# Nanobody mutants against a Bacillaceae DUF1878 protein

The target is a DUF1878 family protein from Bacillaceae, or possibly one domain of it.

Target sequence: MDINEVMKRMNKLEYHQKLLLKVIENRNLEFFKLIVEKSLTEREVKDFFRLCEELSMELEEQKAEGFVYFHPLYNKFKYGLHKNLEPKEVVQACLAQGLFSSLMSEFVKYP

Starting nanobody (VHH), numbered sequentially along the chain: DVQLQASGGGSVQAGGSLRLSCVASQNITNFYGIGWYRQVPGSQRERVALIIGFFILYAGSVEGRFTISRDNAKNSIYLQMNNLKPEDSAVYYCRATDKDAYWGQGTQVTVSS

In silico complex, binder last:
Amino acid sequence: MDINEVMKRMNKLEYHQKLLLKVIENRNLEFFKLIVEKSLTEREVKDFFRLCEELSMELEEQKAEGFVYFHPLYNKFKYGLHKNLEPKEVVQACLAQGLFSSLMSEFVKYP
Amino acid sequence: DVQLQASGGGSVQAGGSLRLSCVASQNITNFYGIGWYRQVPGSQRERVALIIGFFILYAGSVEGRFTISRDNAKNSIYLQMNNLKPEDSAVYYCRATDKDAYWGQGTQVTVSS
Repeated sequence: MDINEVMKRMNKLEYHQKLLLKVIENRNLEFFKLIVEKSLTEREVKDFFRLCEELSMELEEQKAEGFVYFHPLYNKFKYGLHKNLEPKEVVQACLAQGLFSSLMSEFVKYP
Repeated sequence: DVQLQASGGGSVQAGGSLRLSCVASQNITNFYGIGWYRQVPGSQRERVALIIGFFILYAGSVEGRFTISRDNAKNSIYLQMNNLKPEDSAVYYCRATDKDAYWGQGTQVTVSS
């Protein structure tokens, strides 16, 4: 396959990616769209899910013990995030897509 | 009012297999997370396998041996457990999450040497 064919295939793939993003625009998939925009790999997304699941279990335990202040959990979240992810942006994307809703509803309260 | 009913536990020799099932009282596509956890007496529950969207997470200790799957038409979640080891002995719970977390009744798995 010569370089011209590779370039044509790349251009076609980029065009199809744009069209697919348009197809999903109004489907409440804001987190997945963010992942595509920030170029995270599958492994990096799994690491994010592990972090959030762990924090969600910790949140459940702390609420059951009577805690009402969760800034320390938010700090763990911020420092555990992938370098390409902005905490507030990720929180909003998760809320919009309905991922980790209890956890993200607490995190949105903190600067 | 989400009900989760887990079944399929039992006793098996090491190296054997079991398949756990969990049936939900509502459409499982309503949950962002569904999965299996296990607990031995005196320890906290540990994640065994979790589906979030189209992503699947496994505990390192079960990698390559356990497979989580779902059947949306039957509102069911499965855990195929192969090459079982004595350290896999535990009470296994299914869990589903939306805004809240819902737990099934545990099903005992006992693996003999």

All structures and outcomes here are computed predictions, and none has been checked by experiment.

## CDR2 and CDR1 at the target's helices and loop

In comparison to the starting design, which is the first reference, the binder carrying L57->R shows a large loss of predicted affinity. The binder's L57, in CDR2, lies against target K46, F49 and R50, all on one helix. With arginine there, the model cannot place the binder reliably. Leucine can rest on a phenyl ring and on the aliphatic stems of lysine and arginine, whereas a positive charge beside those two basic residues is probably repelled.

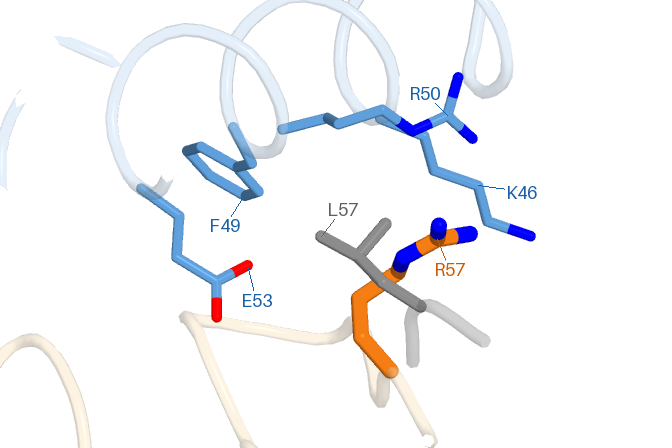
L57->R beside target K46, F49, R50 and E53, with the old side chain in gray, the new one in orange and target residues in blue. Dashes in these pictures mark polar contacts in a single prediction; some don't hold up in repeat predictions, and the text doesn't count them.

Applied together to the reference, L50->Y and G53->F are predicted to favor binding. Both lie in CDR2. The binder's Y50 leans on target E53, as the leucine did. The glycine had no stable contact, but the binder's new F53 reaches target F32, F49 and L99, a hydrophobic cluster well suited to an aromatic ring. Elsewhere, binder Y32 trades side-chain packing with target F100 for a hydrogen bond to its backbone, and binder Q44 meets target E61. Binder F54 leaves target F32, and binder L57 leaves target F49. The new ring is a plausible source of the gain, though the two mutations cannot be separated. Both are kept, and this mutant becomes the reference.

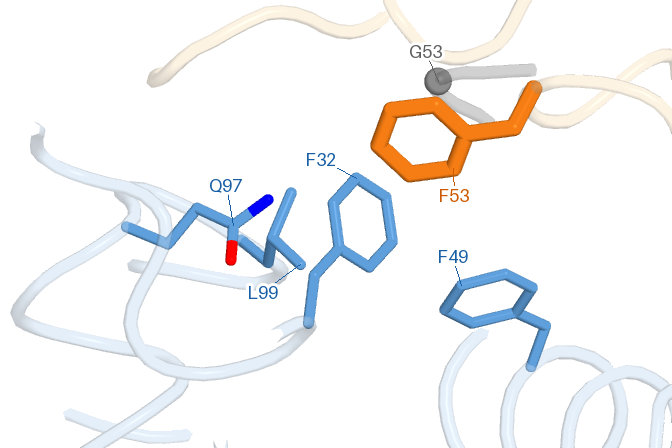
G53->F with target F32, F49, Q97 and L99.

What Y32->M and K99->V do as a pair is reduce predicted binding. The binder's Y32, in CDR1, rests on target loop residue L99 and hydrogen-bonds to the backbone of target F100. Methionine touches both residues but cannot offer the tyrosine's hydroxyl. In CDR3, the binder's K99 only grazes target G98 and S101, while the valine makes a backbone hydrogen bond to target S102. Binder R95 also gains a salt bridge to target E53. The lost tyrosine bond may outweigh these additions, but either mutation could be responsible.

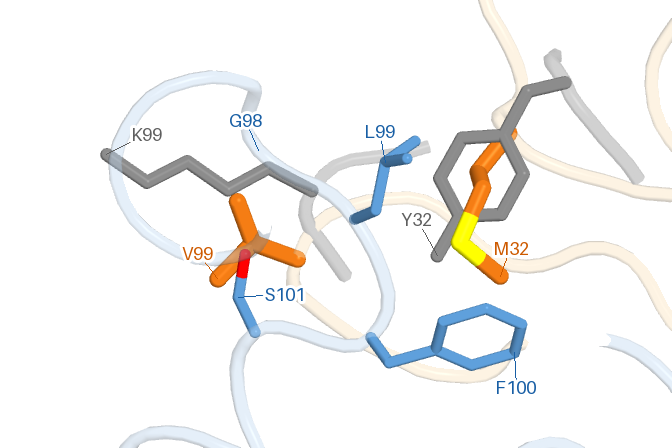
Y32->M and K99->V with target G98, L99, F100 and S101.

Per the model, I52->V probably impairs recognition of the target severely. The binder's I52, in CDR2, spans target F49 on the helix and F100 on the loop. Valine, shorter by one carbon, keeps F49 and loses F100. Such a large cost for so small a change suggests that this position needs a close fit between the two rings.

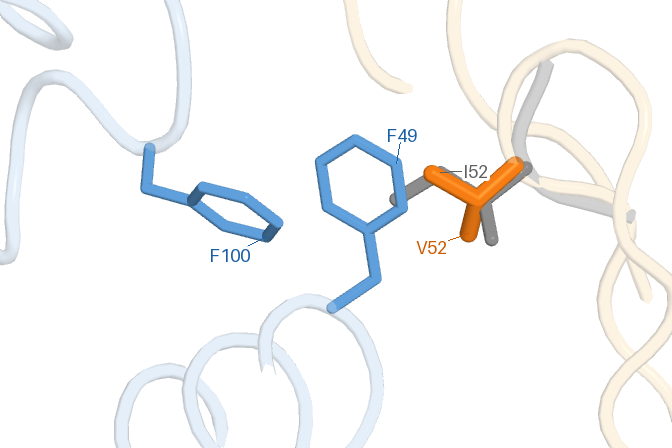
I52->V with target F49 and F100.

With L57->Q, the binder's modelled hold on the target loosens sharply. In this reference, binder L57 lies along target K46 and R50. Glutamine replaces that packing with a hydrogen bond to the K46 backbone, and the neighboring binder I56 loses its own backbone bond to K46. Binder R47 gains contact with target R50, and binder R95 pairs with target E53, without rescuing the mutant. A polar amide seems a poor substitute for leucine's nonpolar surface here, even with no charge to repel.

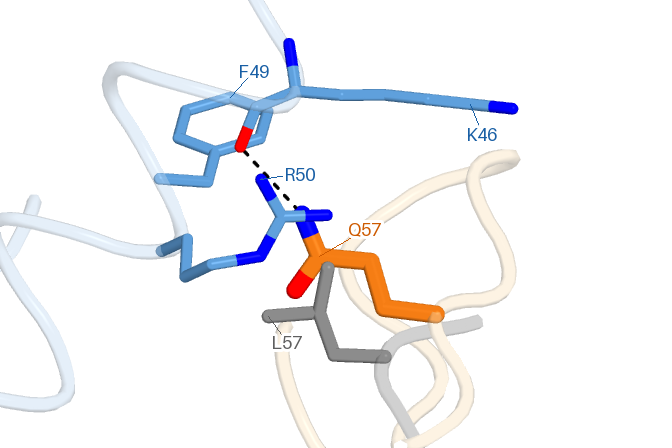
L57->Q with target K46, F49 and R50.

In comparison to the reference, the binder carrying I52->R and F53->D shows a steep drop in predicted affinity. The original pair of CDR2 residues covers target F32, F49, L99 and F100, and without them no dependable bound arrangement emerges. Charged groups are costly to strip of water, and these hydrophobic target residues offer them no partner. That is a likely explanation, although each mutation's share is unknown.

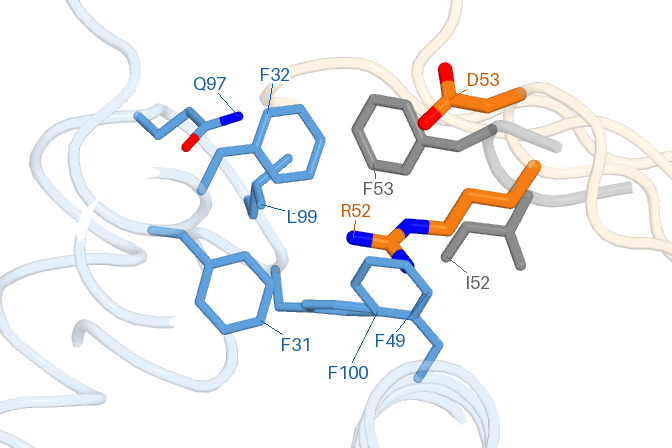
I52->R and F53->D, laid onto the reference's pose, with target F31, F32, F49, Q97, L99 and F100.

## The acidic helix face

Applied to the reference, the combination of Y50->T and A101->R strongly disfavors binding in the model. The binder's T50 keeps contact with target E53 and adds a hydrogen bond to it. In CDR3, the binder's A101 hardly reaches target E60, whereas arginine lies against it and forms a salt bridge. Binder R45, R47 and I52 also pick up contacts with target M57, R50 and E53, respectively.

However, the binder's framework Y37 loses both its hydrogen bond and its packing with target E53, and binder I52 loses target F100, as it does when shortened to valine. The mutations may shift the binder enough to spoil existing contacts that matter more than the new ones.

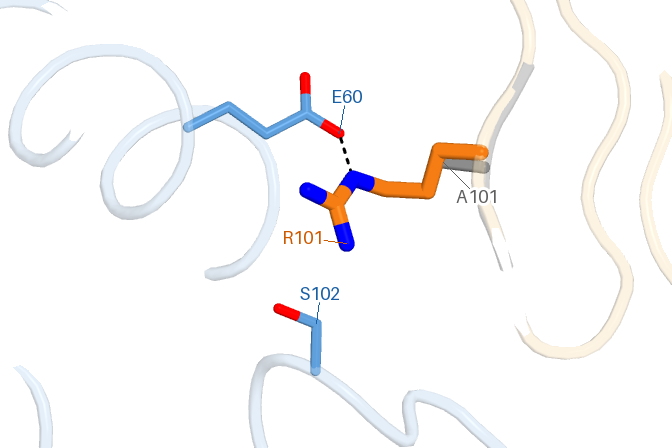
A101->R with target E60 and S102.

## The aromatic residues of CDR2 and CDR1

What F55->S does, basically, is leave predicted binding as it was. The binder's F55, in CDR2, stretches along target E42, V45, K46 and F49, and serine retains only K46. The contacts do not explain why losing so much surface costs so little. A residue that touches many neighbors is not necessarily one the interface depends on. The reference keeps its phenylalanine.

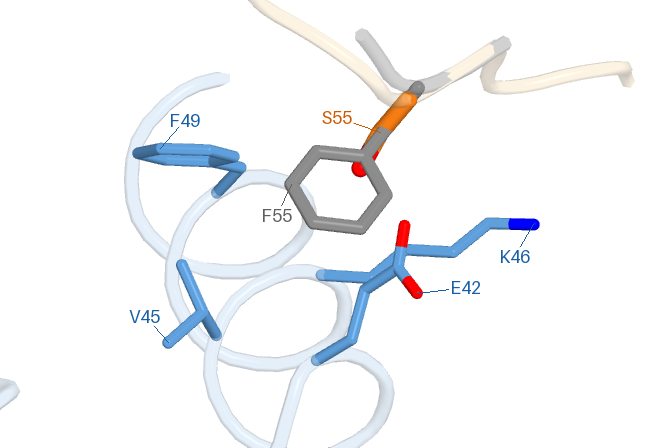
F55->S with target E42, V45, K46 and F49.

Per the model, Y32->P together with F55->I probably does serious harm to recognition of the target. Proline at binder position 32 only skims target G98 and L99, and the hydrogen bond to the target F100 backbone is gone. The binder's I55 keeps target K46 and F49 but gives up E42 and V45. Nearby, binder F53 moves from target F49 toward Q97, while binder F54 and L57 regain target F32 and F49, respectively. Binder Q44 loses target E61, and binder I56 loses its bond to target K46. Since position 55 tolerates serine, the proline is the likelier cause, though it is not tested alone.

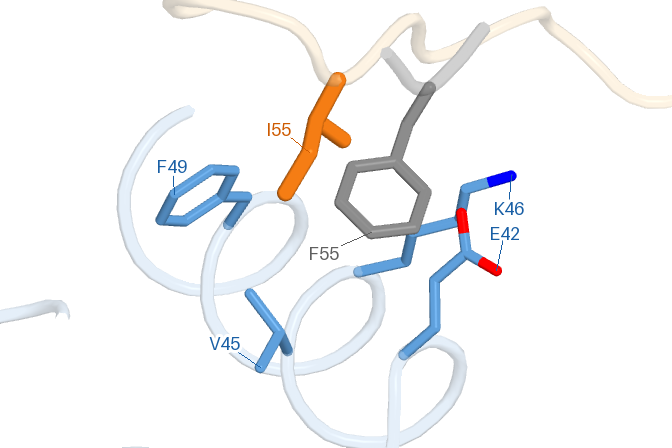
F55->I with target E42, V45, K46 and F49.

With Y32->S alone, the predicted hold on the target loosens greatly. Serine has a hydroxyl but is apparently too short to stand in for tyrosine: it just brushes target G98, with neither the L99 packing nor the bond to the F100 backbone. The effects spread, as binder F53 loses target F49, binder Q44 loses target E61, and binder R47 loses its salt bridge to target E53. New contacts from binder R47, F54 and R95, to target R50, F32 and E53 in turn, do not compensate. This mutant isolates the importance of Y32, which may steady the whole binder by gripping the target's loop.

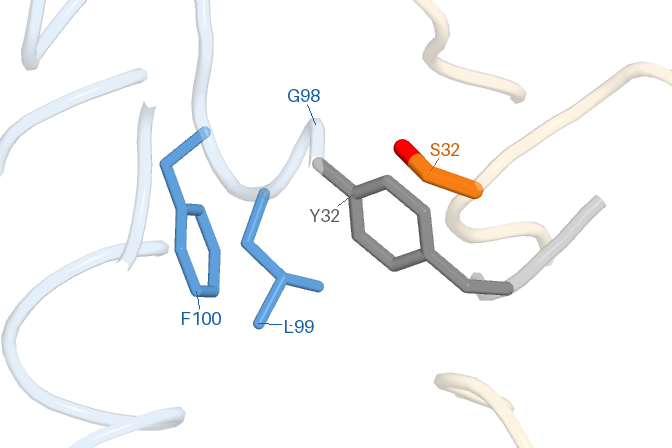
Y32->S with target G98, L99 and F100.

## CDR3 and the CDR2 contact surface

In comparison to the reference, the binder carrying T97->D shows a gain in predicted affinity. Neither threonine nor aspartate at this CDR3 position has a lasting contact with the target. Elsewhere, binder I56 loses its backbone bond to target K46, and binder R95 no longer rests on target M57. The contacts therefore do not account for the gain, and an effect on the shape of CDR3 is only a guess. D97 is carried forward with Y50 and F53 in the new reference.

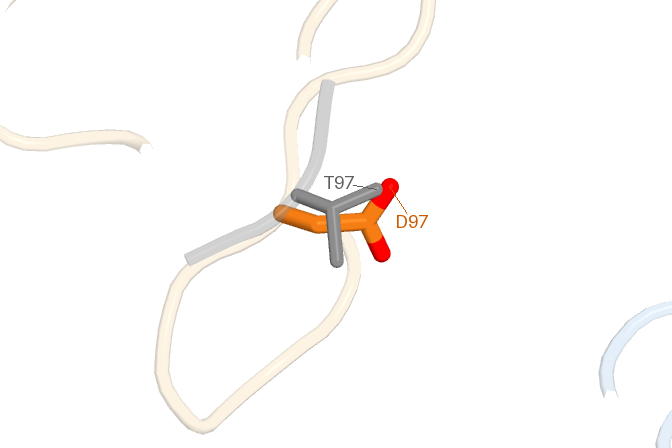
T97->D, with no target residue close enough to be drawn.

Applied to this reference, I52->L with F53->T is expected to disfavor binding heavily. The binder's L52 still touches target F49 and F100. Its T53 keeps target F32 and F49 but does not reach L99. A small, partly polar threonine probably fills the cluster less well than phenylalanine, and leucine's different branching may also fit poorly. The same partners can remain in contact while the quality of the packing falls.

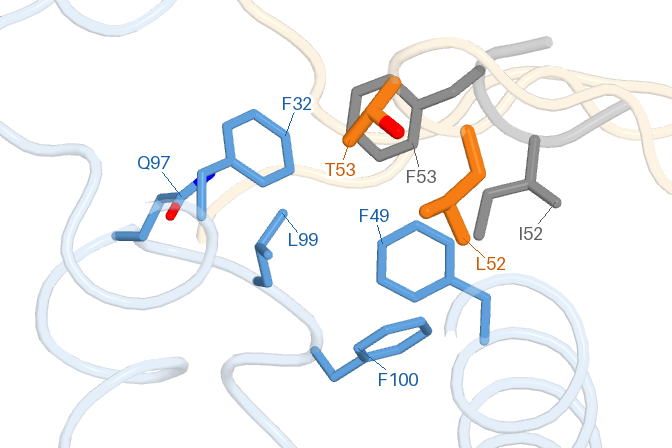
F53->T and I52->L with target F32, F49, Q97, L99 and F100.

What L57->G does is cut predicted binding drastically. Glycine removes the binder side chain that lies along target K46 and R50, and the model no longer settles on a trustworthy complex. Added backbone flexibility may contribute. Alongside arginine and glutamine, this suggests that avoiding charge or polarity is not enough, and that the position needs nonpolar bulk.

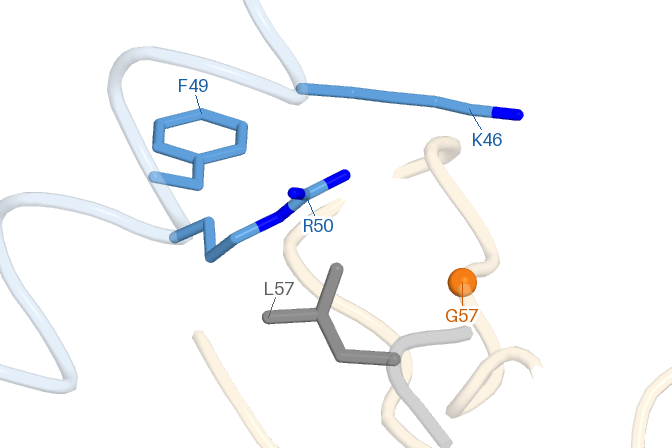
L57->G with target K46, F49 and R50.

Per the model, L57->F with R95->T probably disrupts recognition of the target badly. The first mutation puts a larger, rigid ring where binder L57 meets target K46 and R50. The second removes the CDR3 arginine that forms a salt bridge with target E60. The binder's placement becomes too uncertain to read new contacts from, so poor fit, the lost charge pair, or both could be at fault.

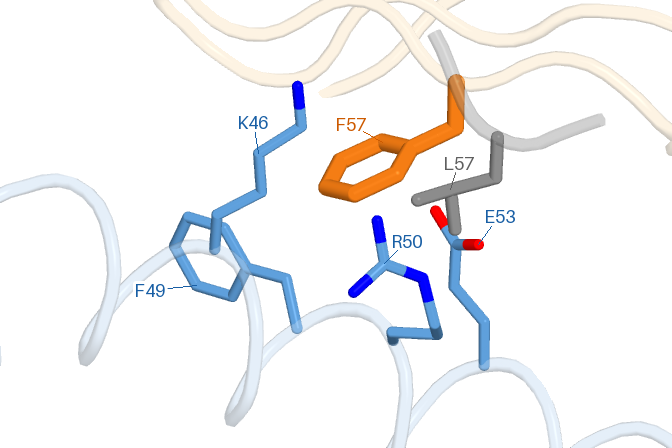
L57->F with target K46, F49, R50 and E53.

With I56->D and L57->F, the binder's computed hold on the target loosens. Binder position 56 is only marginally in touch with target K46, whether isoleucine or aspartate, and no salt bridge appears. The binder's F57 keeps target K46 and R50 and adds F49, while binder R47 loses its packing with target E53. Phenylalanine can thus be accommodated, but its extra contact brings no net benefit in this pair. The loss is milder than when F57 accompanies R95->T, which hints that R95 matters, although D56 could also be softening the effect.

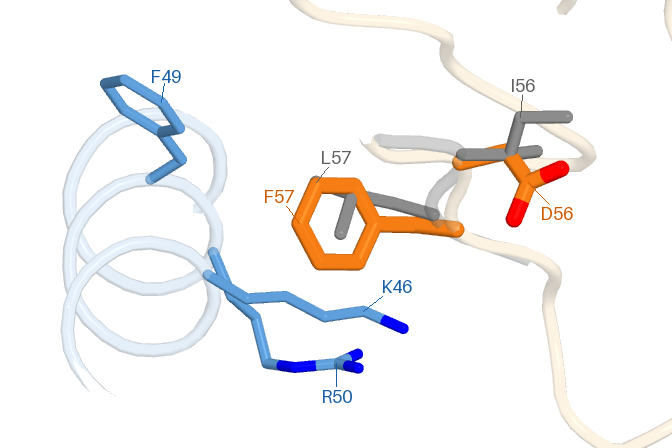
L57->F and I56->D with target K46, F49 and R50.

## CDR1 and CDR3 beside the target's loop

In comparison to the reference, the binder carrying Y32->L and D98->P shows a major loss of predicted affinity, and its position on the target is unresolved. Leucine could in principle cover target L99, but it lacks the hydroxyl available to binder Y32 for bonding with the target F100 backbone. The binder's D98 has only a glancing contact with target G98, yet proline there could distort CDR3. Either change may contribute.

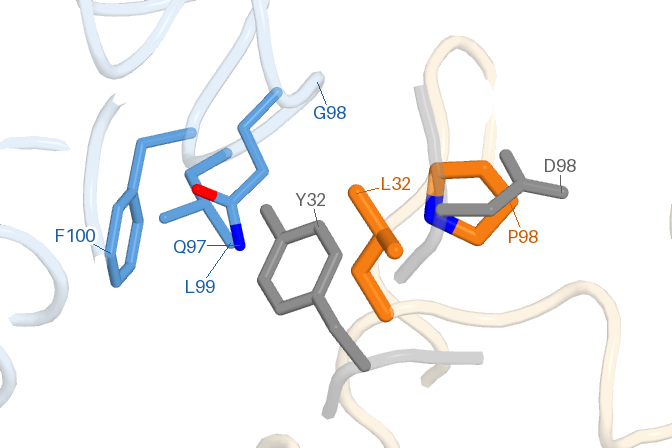
Y32->L and D98->P with target Q97, G98, L99 and F100.

Applied to the reference, Y32->S with R95->E strongly disfavors predicted binding. The serine, already very costly alone in an earlier reference, removes the ring that meets target L99 and F100. Glutamate at binder position 95 replaces the salt-bridge partner of target E60 with a like charge. No credible complex is found, which is consistent with damage at both sites but does not establish the cost of the charge reversal itself.

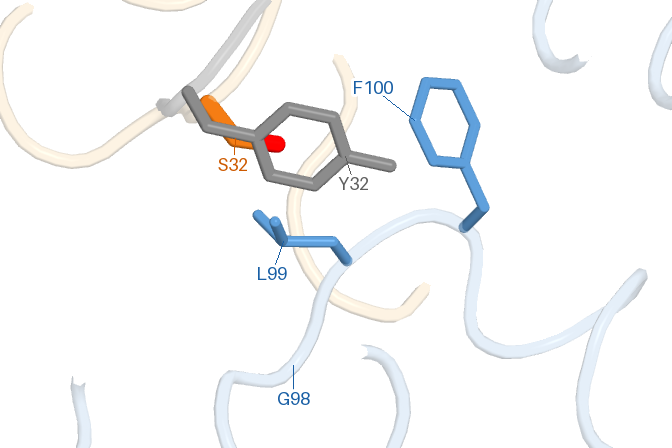
Y32->S, laid onto the reference's pose, with target G98, L99 and F100.

## The resulting design and the target's preferences

The best design overall carries L50->Y, G53->F and T97->D. It is predicted to bind far better than the starting nanobody, and its interface is modelled with moderate confidence.

Final sequence: DVQLQASGGGSVQAGGSLRLSCVASQNITNFYGIGWYRQVPGSQRERVAYIIFFFILYAGSVEGRFTISRDNAKNSIYLQMNNLKPEDSAVYYCRADDKDAYWGQGTQVTVSS

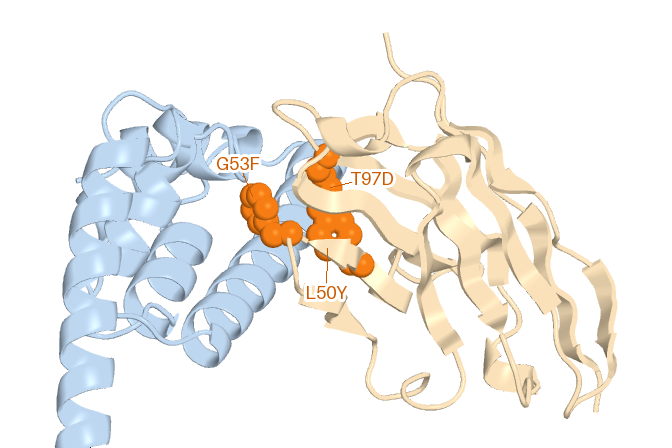
The final complex, with the target in pale blue, the binder in pale orange and the side chains that differ from the start as orange spheres.

The predictions favor closely fitted hydrophobic side chains over target F32, F49, L99 and F100. On the binder, that means isoleucine at 52, where even valine falls short, and phenylalanine at 53, whose benefit is seen together with Y50. They favor tyrosine at binder position 32, long enough to cover target L99 and bond to the F100 backbone, and leucine at 57, against target K46 and R50.

On the acidic helix face, the favored design sets binder Y37, R47 and Y50 against target E53, binder Y37 and W103 against target M57, and binder R95 and Q44 against target E60 and E61, respectively. None of these binder positions is tested alone. Aspartate is preferred at binder position 97 for reasons the contacts leave open, and position 55 accepts serine despite the phenylalanine's broad contact.

The predictions argue against shrinking binder residues 32 or 52, placing charges in the hydrophobic cluster, and using a basic residue, a polar amide or glycine at 57. They also give no reason to seek a new hydrogen bond or salt bridge at the expense of the existing hydrophobic fit.